Nanobody design against an Alcaligenaceae antirestriction protein

The target was an antirestriction protein from Alcaligenaceae, possibly a single domain of it: MIHDLQIHVTEITDEQRFCFTSKLFGERAFLEGEIAVYQWMRQLCTTYNGGYWRFFSLSNGGYFMQPDVDDTLHLVWPLNWSDEVVSAQAAGIVATMFGLSQAMATFSDEVMIENYHKLREFLGQHPESRAMFRLID

The starting nanobody, numbered sequentially along its chain: EVQLVESGGGLVQAGGSLRLSCAASGSTVKSFLMRWYRQAPGKQRELVASITNIGFINYVDSVKGRFTISRDNAENTLYLQMNSLKPEDTAVYYCWDLRLGSGISRYWGQGTQVTVSS

Computed backbone of the complex, before any changes:
């Protein structure tokens, strides 16, 4: 019962990575969306200086991306409502949601709304859910 | 069920100002994303401005510096302050509201006419 409702994470590898951003943002917004994720990561995390990103799919049909780092990241939203130390996965999910939110302000494609909602469902089961909700709320 | 009611439209001379309001009622679920759209006669509906519940804002280039979107979460109301109005701003303006609860809910207002005379 609980296993059937749990959202599972699968890393997207090599050749499947080419399609990731269009699956996450859609055909119109994928370039601007990907750029927005990286820009938000830099704004949220002053120590972030680029690097490789890993791509993931969720069993509910959602997607997220995260920086390939081994350490925790210190995320601060400039409006001073949150100041969090989180895993690379949690940081990546937050940056992905900020990127989706920014792209949705510009593009009306339904796929981004659906992907944001599915990612929000996963965020609800995440061990770091409180820190992540403080950052995106 | 959420109901969206726009107000503040009307006839104004070029260079003038209007403030549109969109009052939302009928649900306690907070809005996630709100937008203003407009549709001129014979044109497709276009996005004008967007604002999220965390204050992230975007404008179409043609209104940047002249229009200001804002929201009052306590009153559940969306605003569009329109300054330096031009005849090309003439359109029906629509409020749009996206809410995320157990599912995804989208609402449109009925629209309010803005007419800018030269």

Every structure described here, and every gain, loss or tie in binding, was a computational estimate rather than a measurement.

The first candidate changed the binder's Thr52 to Asn in CDR2, where threonine had no steady target contact. This was predicted to improve affinity over the starting design. Asn52 hydrogen bonded to the backbone of target Ser101, probably helped by its longer reach, and binder Trp96 now lay against target Ile113. This candidate became the reference, the best design so far.

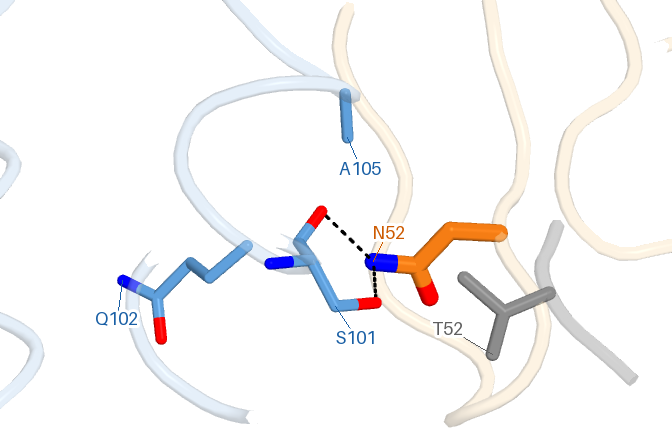
Thr52 to Asn near target Ser101, Gln102 and Ala105, with the old side chain gray, the new one orange and target residues blue. The close-ups each come from a single predicted structure, whose polar contacts are dashed; the text counts only contacts that most of the models share.

Next came Ile54 to Leu in CDR2 and Arg106 to Glu in CDR3. Ile54 had rested on target Trp40 and Phe98, while Arg106 formed a salt bridge with target Glu110. The modelled variant engaged the target far less strongly than the reference and had no reliable pose. Facing one acid with another was a plausible cause, though the leucine could have contributed.

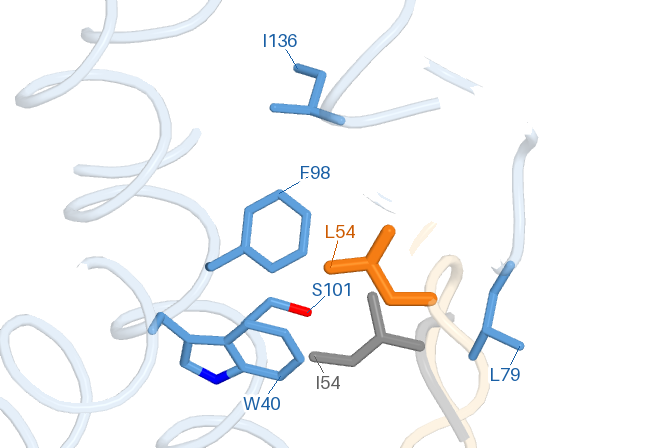
Ile54 to Leu among target Trp40, Leu79, Phe98, Ser101 and Ile136.

Phe56 to Tyr was then paired with Arg106 to Asp, altering the CDR2 ring against target Gln102 and the partner of target Glu110. Applied to the reference, the pair strongly disfavored predicted binding. No dependable complex emerged. The charge had again been reversed, which may have masked any effect of the tyrosine.

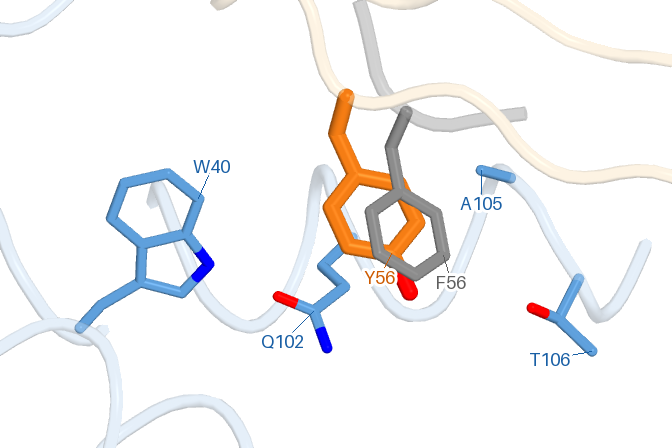
Phe56 to Tyr beside target Trp40, Gln102, Ala105 and Thr106.

Another candidate combined Phe56 to Leu with Leu100 to Arg in CDR3. The old residues touched target Gln102 and Tyr116, respectively. These changes hurt computed binding badly and left the pose uncertain. Either losing the ring or bringing a positive charge near target Arg120 might have been responsible.

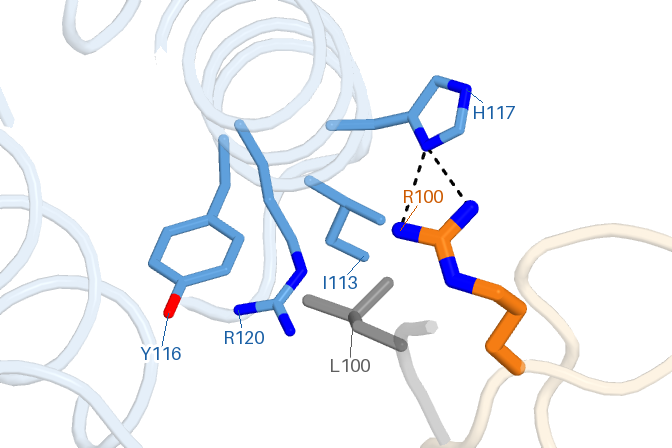
Leu100 to Arg near target Ile113, Tyr116, His117 and Arg120.

Arg35 to Tyr in CDR1 came with Gly101 to Gln in CDR3. Arg35 had hydrogen bonded to the backbone of target Met104 and Phe107 and leaned on Ser108, whereas Gly101 only grazed target His117 and Arg120. Carrying both, the binder was expected to bind far worse. It could not be placed reliably, perhaps because tyrosine cannot reproduce arginine's spread of hydrogen bond donors.

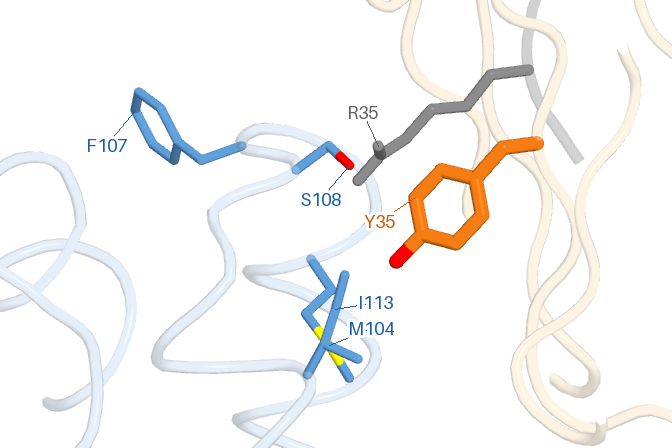
Arg35 to Tyr beside target Met104, Phe107, Ser108 and Ile113.

Arg106 to Thr, made alone, put a small neutral residue in place of the partner of target Glu110. All told, the variant was predicted to bind much more weakly, with no trustworthy pose. Repulsion was therefore not needed for a large loss, suggesting that the salt bridge itself mattered in every Arg106 replacement.

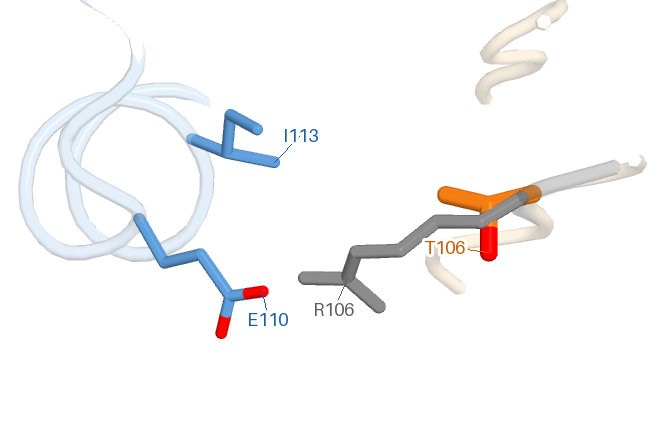
Arg106 to Thr near target Glu110 and Ile113.

Asn52 to Ser shortened the residue hydrogen bonded to the backbone of target Ser101. Predicted affinity stayed about the same. Ser52 merely brushed that residue, so the hydrogen bond appeared dispensable and was unlikely to explain the earlier gain by itself. The reference kept Asn52.

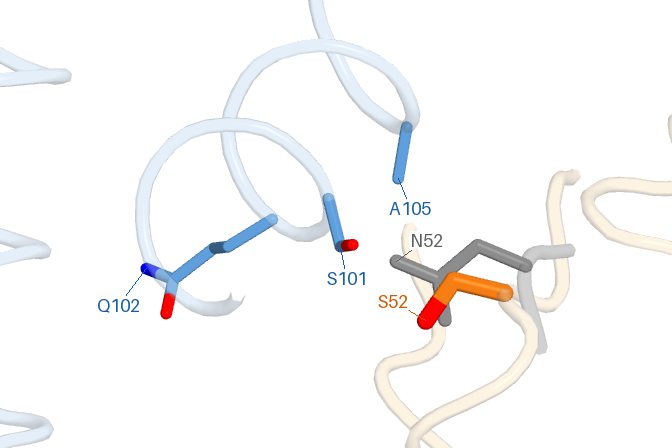
Asn52 to Ser near target Ser101, Gln102 and Ala105.

Arg35 to Tyr returned with Asn53 to Val in CDR2. Arg35 had bonded to the target backbone at Met104 and Phe107, and Asn53 to target Ser101. This variant engaged the target far less strongly in the model, and its placement was unresolved. Both changes removed hydrogen bonding groups, so neither could be singled out.

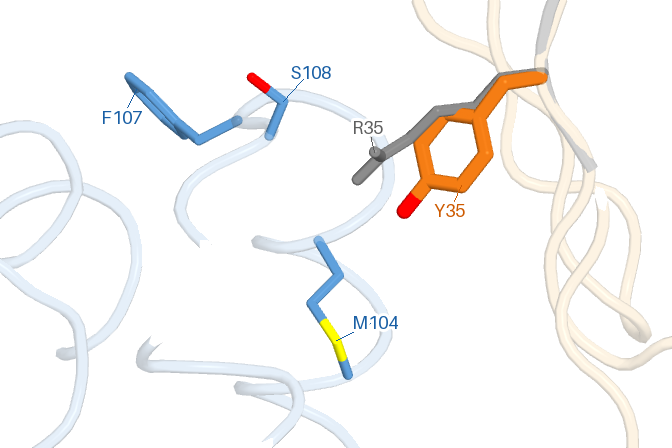
Arg35 to Tyr near target Met104, Phe107 and Ser108, with the variant laid onto the earlier design's pose.

Arg35 to Ser was tried with Trp96 to Leu in CDR3, replacing the same backbone bonding arginine and the ring on target Ile113. Together they heavily disfavored computed binding and gave no credible pose. Both new side chains were smaller and may have fallen short of the target.

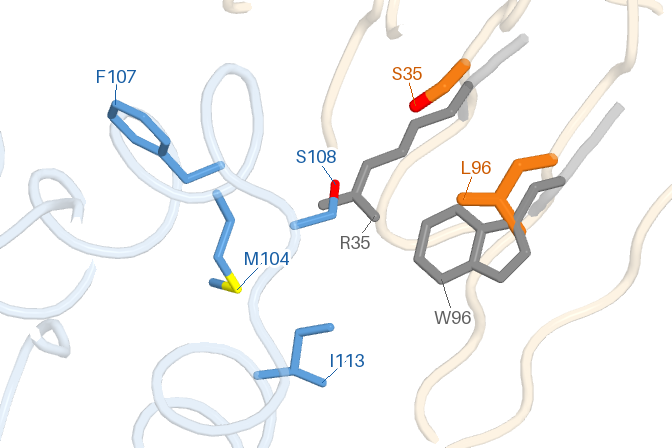
Arg35 to Ser and Trp96 to Leu near target Met104, Phe107, Ser108 and Ile113.

Phe32 to Trp enlarged a CDR1 ring that sat against target Ser101, Met104 and Tyr116. The change was predicted to hurt binding severely. No convincing complex formed, possibly because the space between these two target helices could not accommodate an indole.

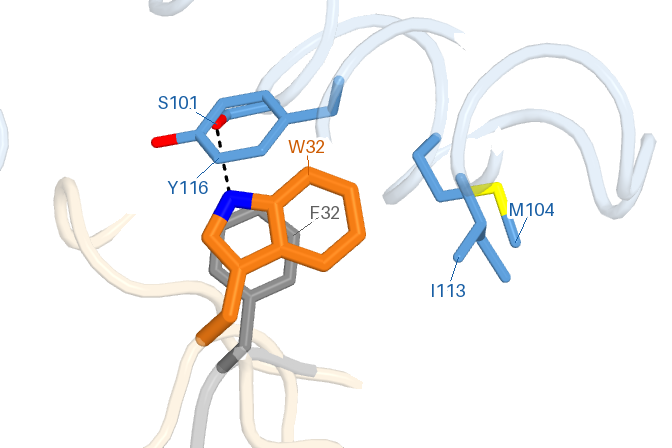
Phe32 to Trp among target Ser101, Met104, Ile113 and Tyr116.

Arg35 to Val accompanied Leu98 to Ile in CDR3. Arg35 had held the target backbone at Met104 and Phe107, and Leu98 touched target Ile113. With these changes the binder was modelled to bind worse than the reference. Val35 scarcely reached target Ser108, while Ile98 contacted target Met104, Ile113 and Tyr116 and made a backbone hydrogen bond to His117. Binder Leu100 and Ile104 lost their packing, so the rearrangement apparently gave up more than it gained.

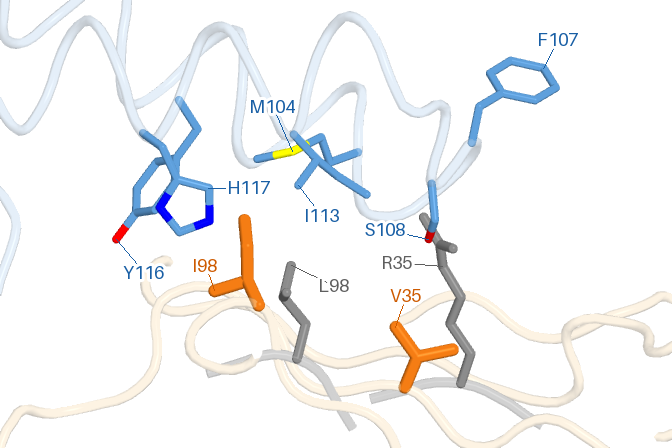
Leu98 to Ile and Arg35 to Val near target Met104, Phe107, Ser108, Ile113, Tyr116 and His117.

The next candidate carried Lys30 to Arg in CDR1 and Ser102 to Arg in CDR3. Lys30 had no stable contact, and Ser102 only skimmed target His117. Overall, the variant was predicted to bind more strongly. Arg30 still had no steady partner, while Arg102 made a backbone hydrogen bond to target His117. That bond did not establish a need for arginine, and neither change was tested alone. Both entered the reference.

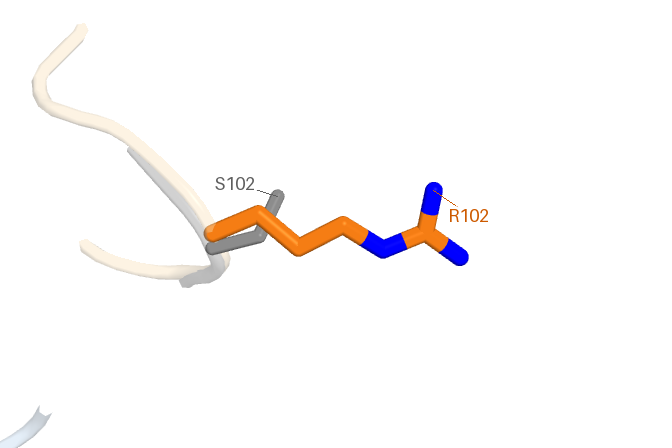
Ser102 to Arg, with no target residue close enough to be drawn.

Ser50 to Asp altered a CDR2 residue that touched target Ala105 and hydrogen bonded to its backbone. This weakened predicted affinity. Asp50 made no lasting contact, and binder Leu33 and Arg35 both let go of target Met104, although new contacts arose elsewhere. A carboxylate cannot donate a hydrogen bond to a backbone carbonyl as serine can, which may explain the shift.

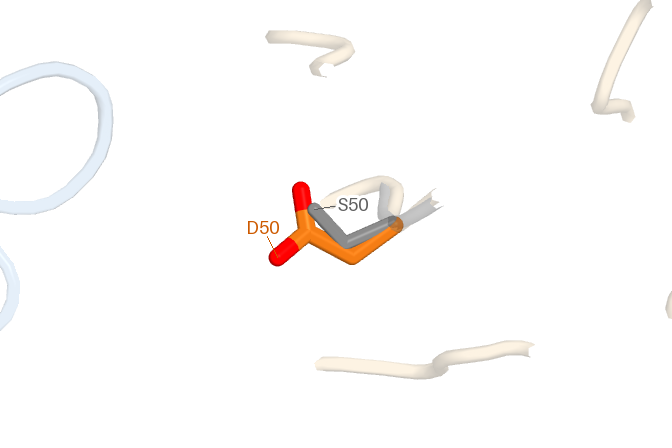
Ser50 to Asp, with the old binder laid onto the new pose and no target residue close enough to be drawn.

Phe56 to Leu was then made alone, where the ring covered target Gln102 and Ala105. Computed engagement was far weaker than for the reference. Leu56 touched target Trp40 and Gln102 but no longer Ala105, suggesting that this helix face needed a broad, flat side chain.

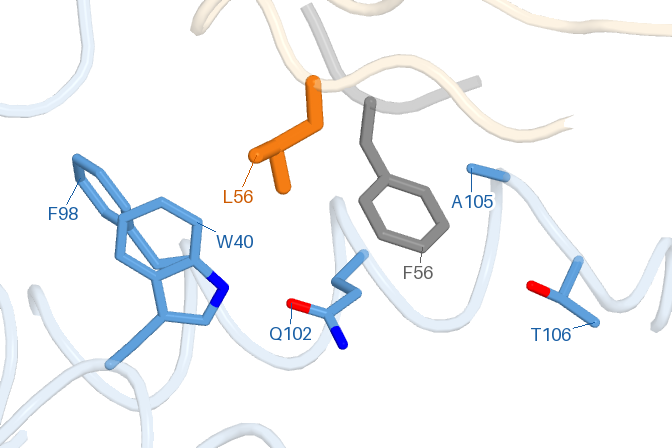
Phe56 to Leu near target Trp40, Phe98, Gln102, Ala105 and Thr106.

Asn52 to Ser was revisited alongside Leu100 to Tyr. Asn52 had bonded to target Ser101 and touched Ala105, and Leu100 lay on target Tyr116. Applied to the reference, the pair favored predicted binding. Tyr100 spread across target Tyr116, His117 and Arg120 and hydrogen bonded to the backbone of Ile113, while Ser52 made only slight contact with target Ser101. Binder Arg30 gained a salt bridge with target Asp137, and binder Arg102 lost its hydrogen bond. Tyrosine was the likelier contributor, since Ser52 had been neutral in an earlier background. Both changes were carried forward.

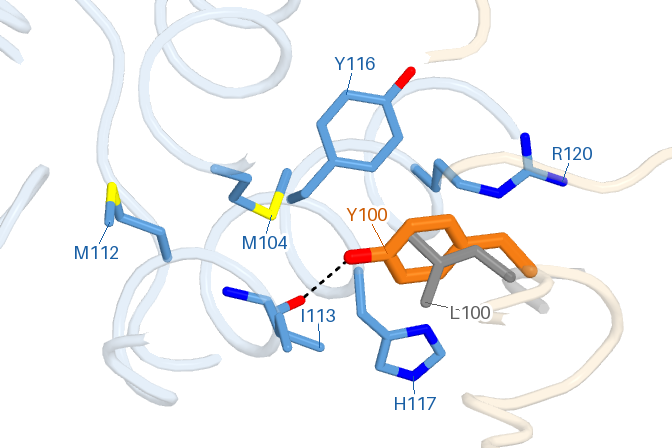
Leu100 to Tyr among target Met104, Ile113, Tyr116, His117 and Arg120.

Arg35 to Leu was combined with Asn53 to Gln. Arg35 had bonded to the backbone of target Met104, and Asn53 to target Ser101 and the backbone of Ile136. The changes greatly hurt expected binding, leaving no well-defined pose. Leucine offered no side-chain donor, and the longer glutamine may have misplaced its amide.

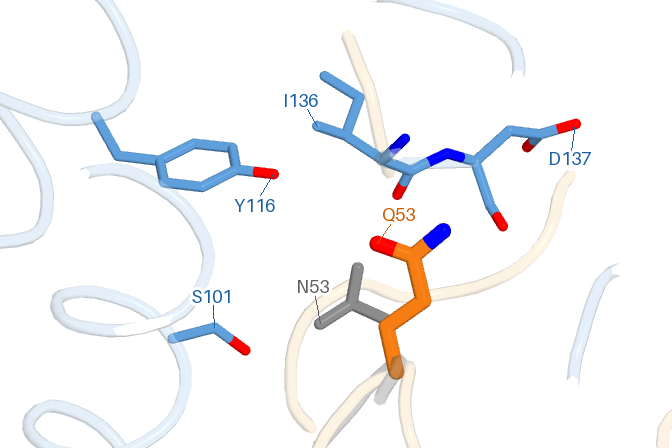
Asn53 to Gln near target Ser101, Tyr116, Ile136 and Asp137, with the variant laid onto the earlier design's pose.

Asn58 to Asp gave a charge to the CDR2 residue resting on target Thr106. Carrying it, the binder was predicted to bind far worse and lacked a reliable pose. The old contact did little to explain so large a loss, though partly burying an acid could have been costly.

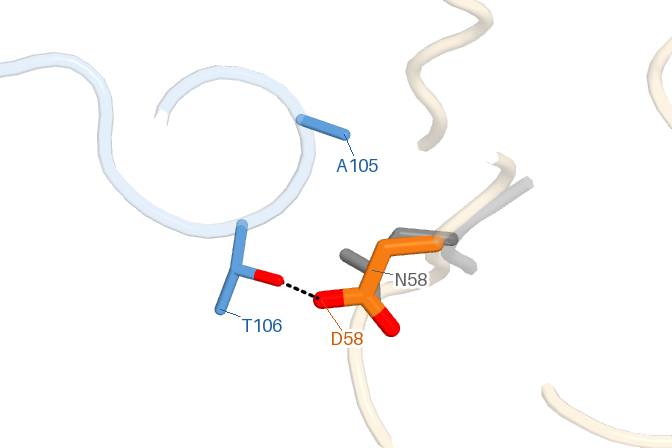
Asn58 to Asp beside target Ala105 and Thr106.

Arg35 to Met was paired with Tyr100 to His. The old residues had bonded to the target backbone at Met104 and Ile113, respectively, and Tyr100 also covered target Tyr116, His117 and Arg120. In all, the variant was computed to bind much more weakly. Met35 retained packing on target Ser108 without the hydrogen bond, and His100 had no steady contact. The loss probably reflected weakened anchoring at one or both sites.

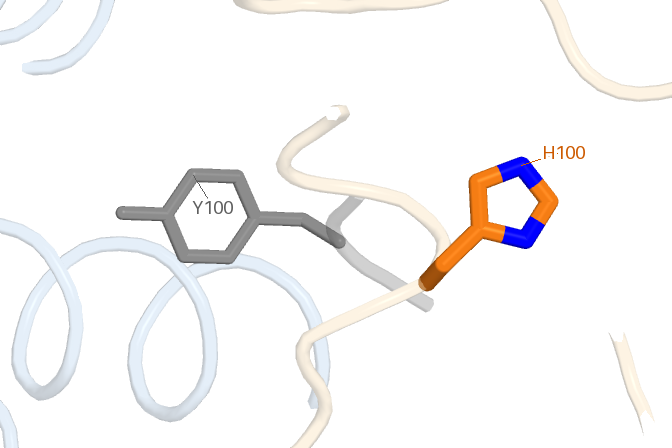
Tyr100 to His, with the old binder laid onto the new pose and no target residue close enough to be drawn.

The best design carried Lys30 to Arg, Thr52 to Ser, Leu100 to Tyr and Ser102 to Arg. It had a confidently modelled interface and was predicted to bind far better than the start.

Its sequence was: EVQLVESGGGLVQAGGSLRLSCAASGSTVRSFLMRWYRQAPGKQRELVASISNIGFINYVDSVKGRFTISRDNAENTLYLQMNSLKPEDTAVYYCWDLRYGRGISRYWGQGTQVTVSS

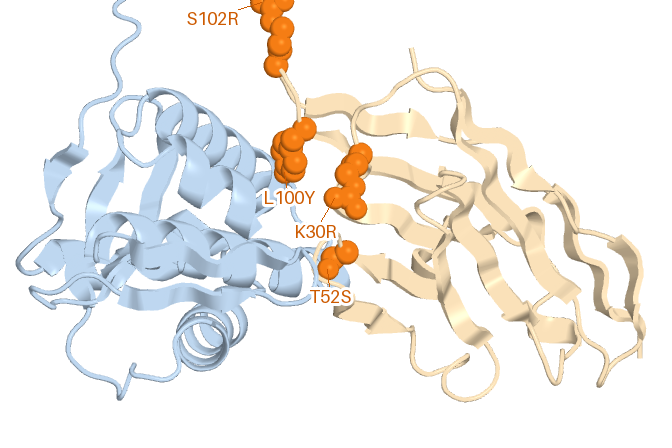
The final complex, with the target pale blue, the binder pale orange and side chains that differ from the start as orange spheres.

Along the target helix bearing Ser101 to Thr106, the predictions favored phenylalanine at binder positions 32 and 56, with Ser50, Asn53 and Arg35 supplying hydrogen bonds and Ile54 reaching target Trp40 and Phe98. On the helix bearing target Ile113 to Arg120, they favored Tyr100 supported by the binder's hydrophobic Trp96, Leu98 and Ile104. Binder Arg106 paired with target Glu110 and Glu114, and binder Arg30 with target Asp137, while position 52 accepted either serine or asparagine.

The predictions argued against removing the charge at binder position 106, enlarging Phe32, trading Phe56 for leucine, or placing aspartate at 50 or 58. Every candidate that replaced Arg35 or Asn53 also fared worse, although each carried a second change, so the case for keeping those residues was less direct.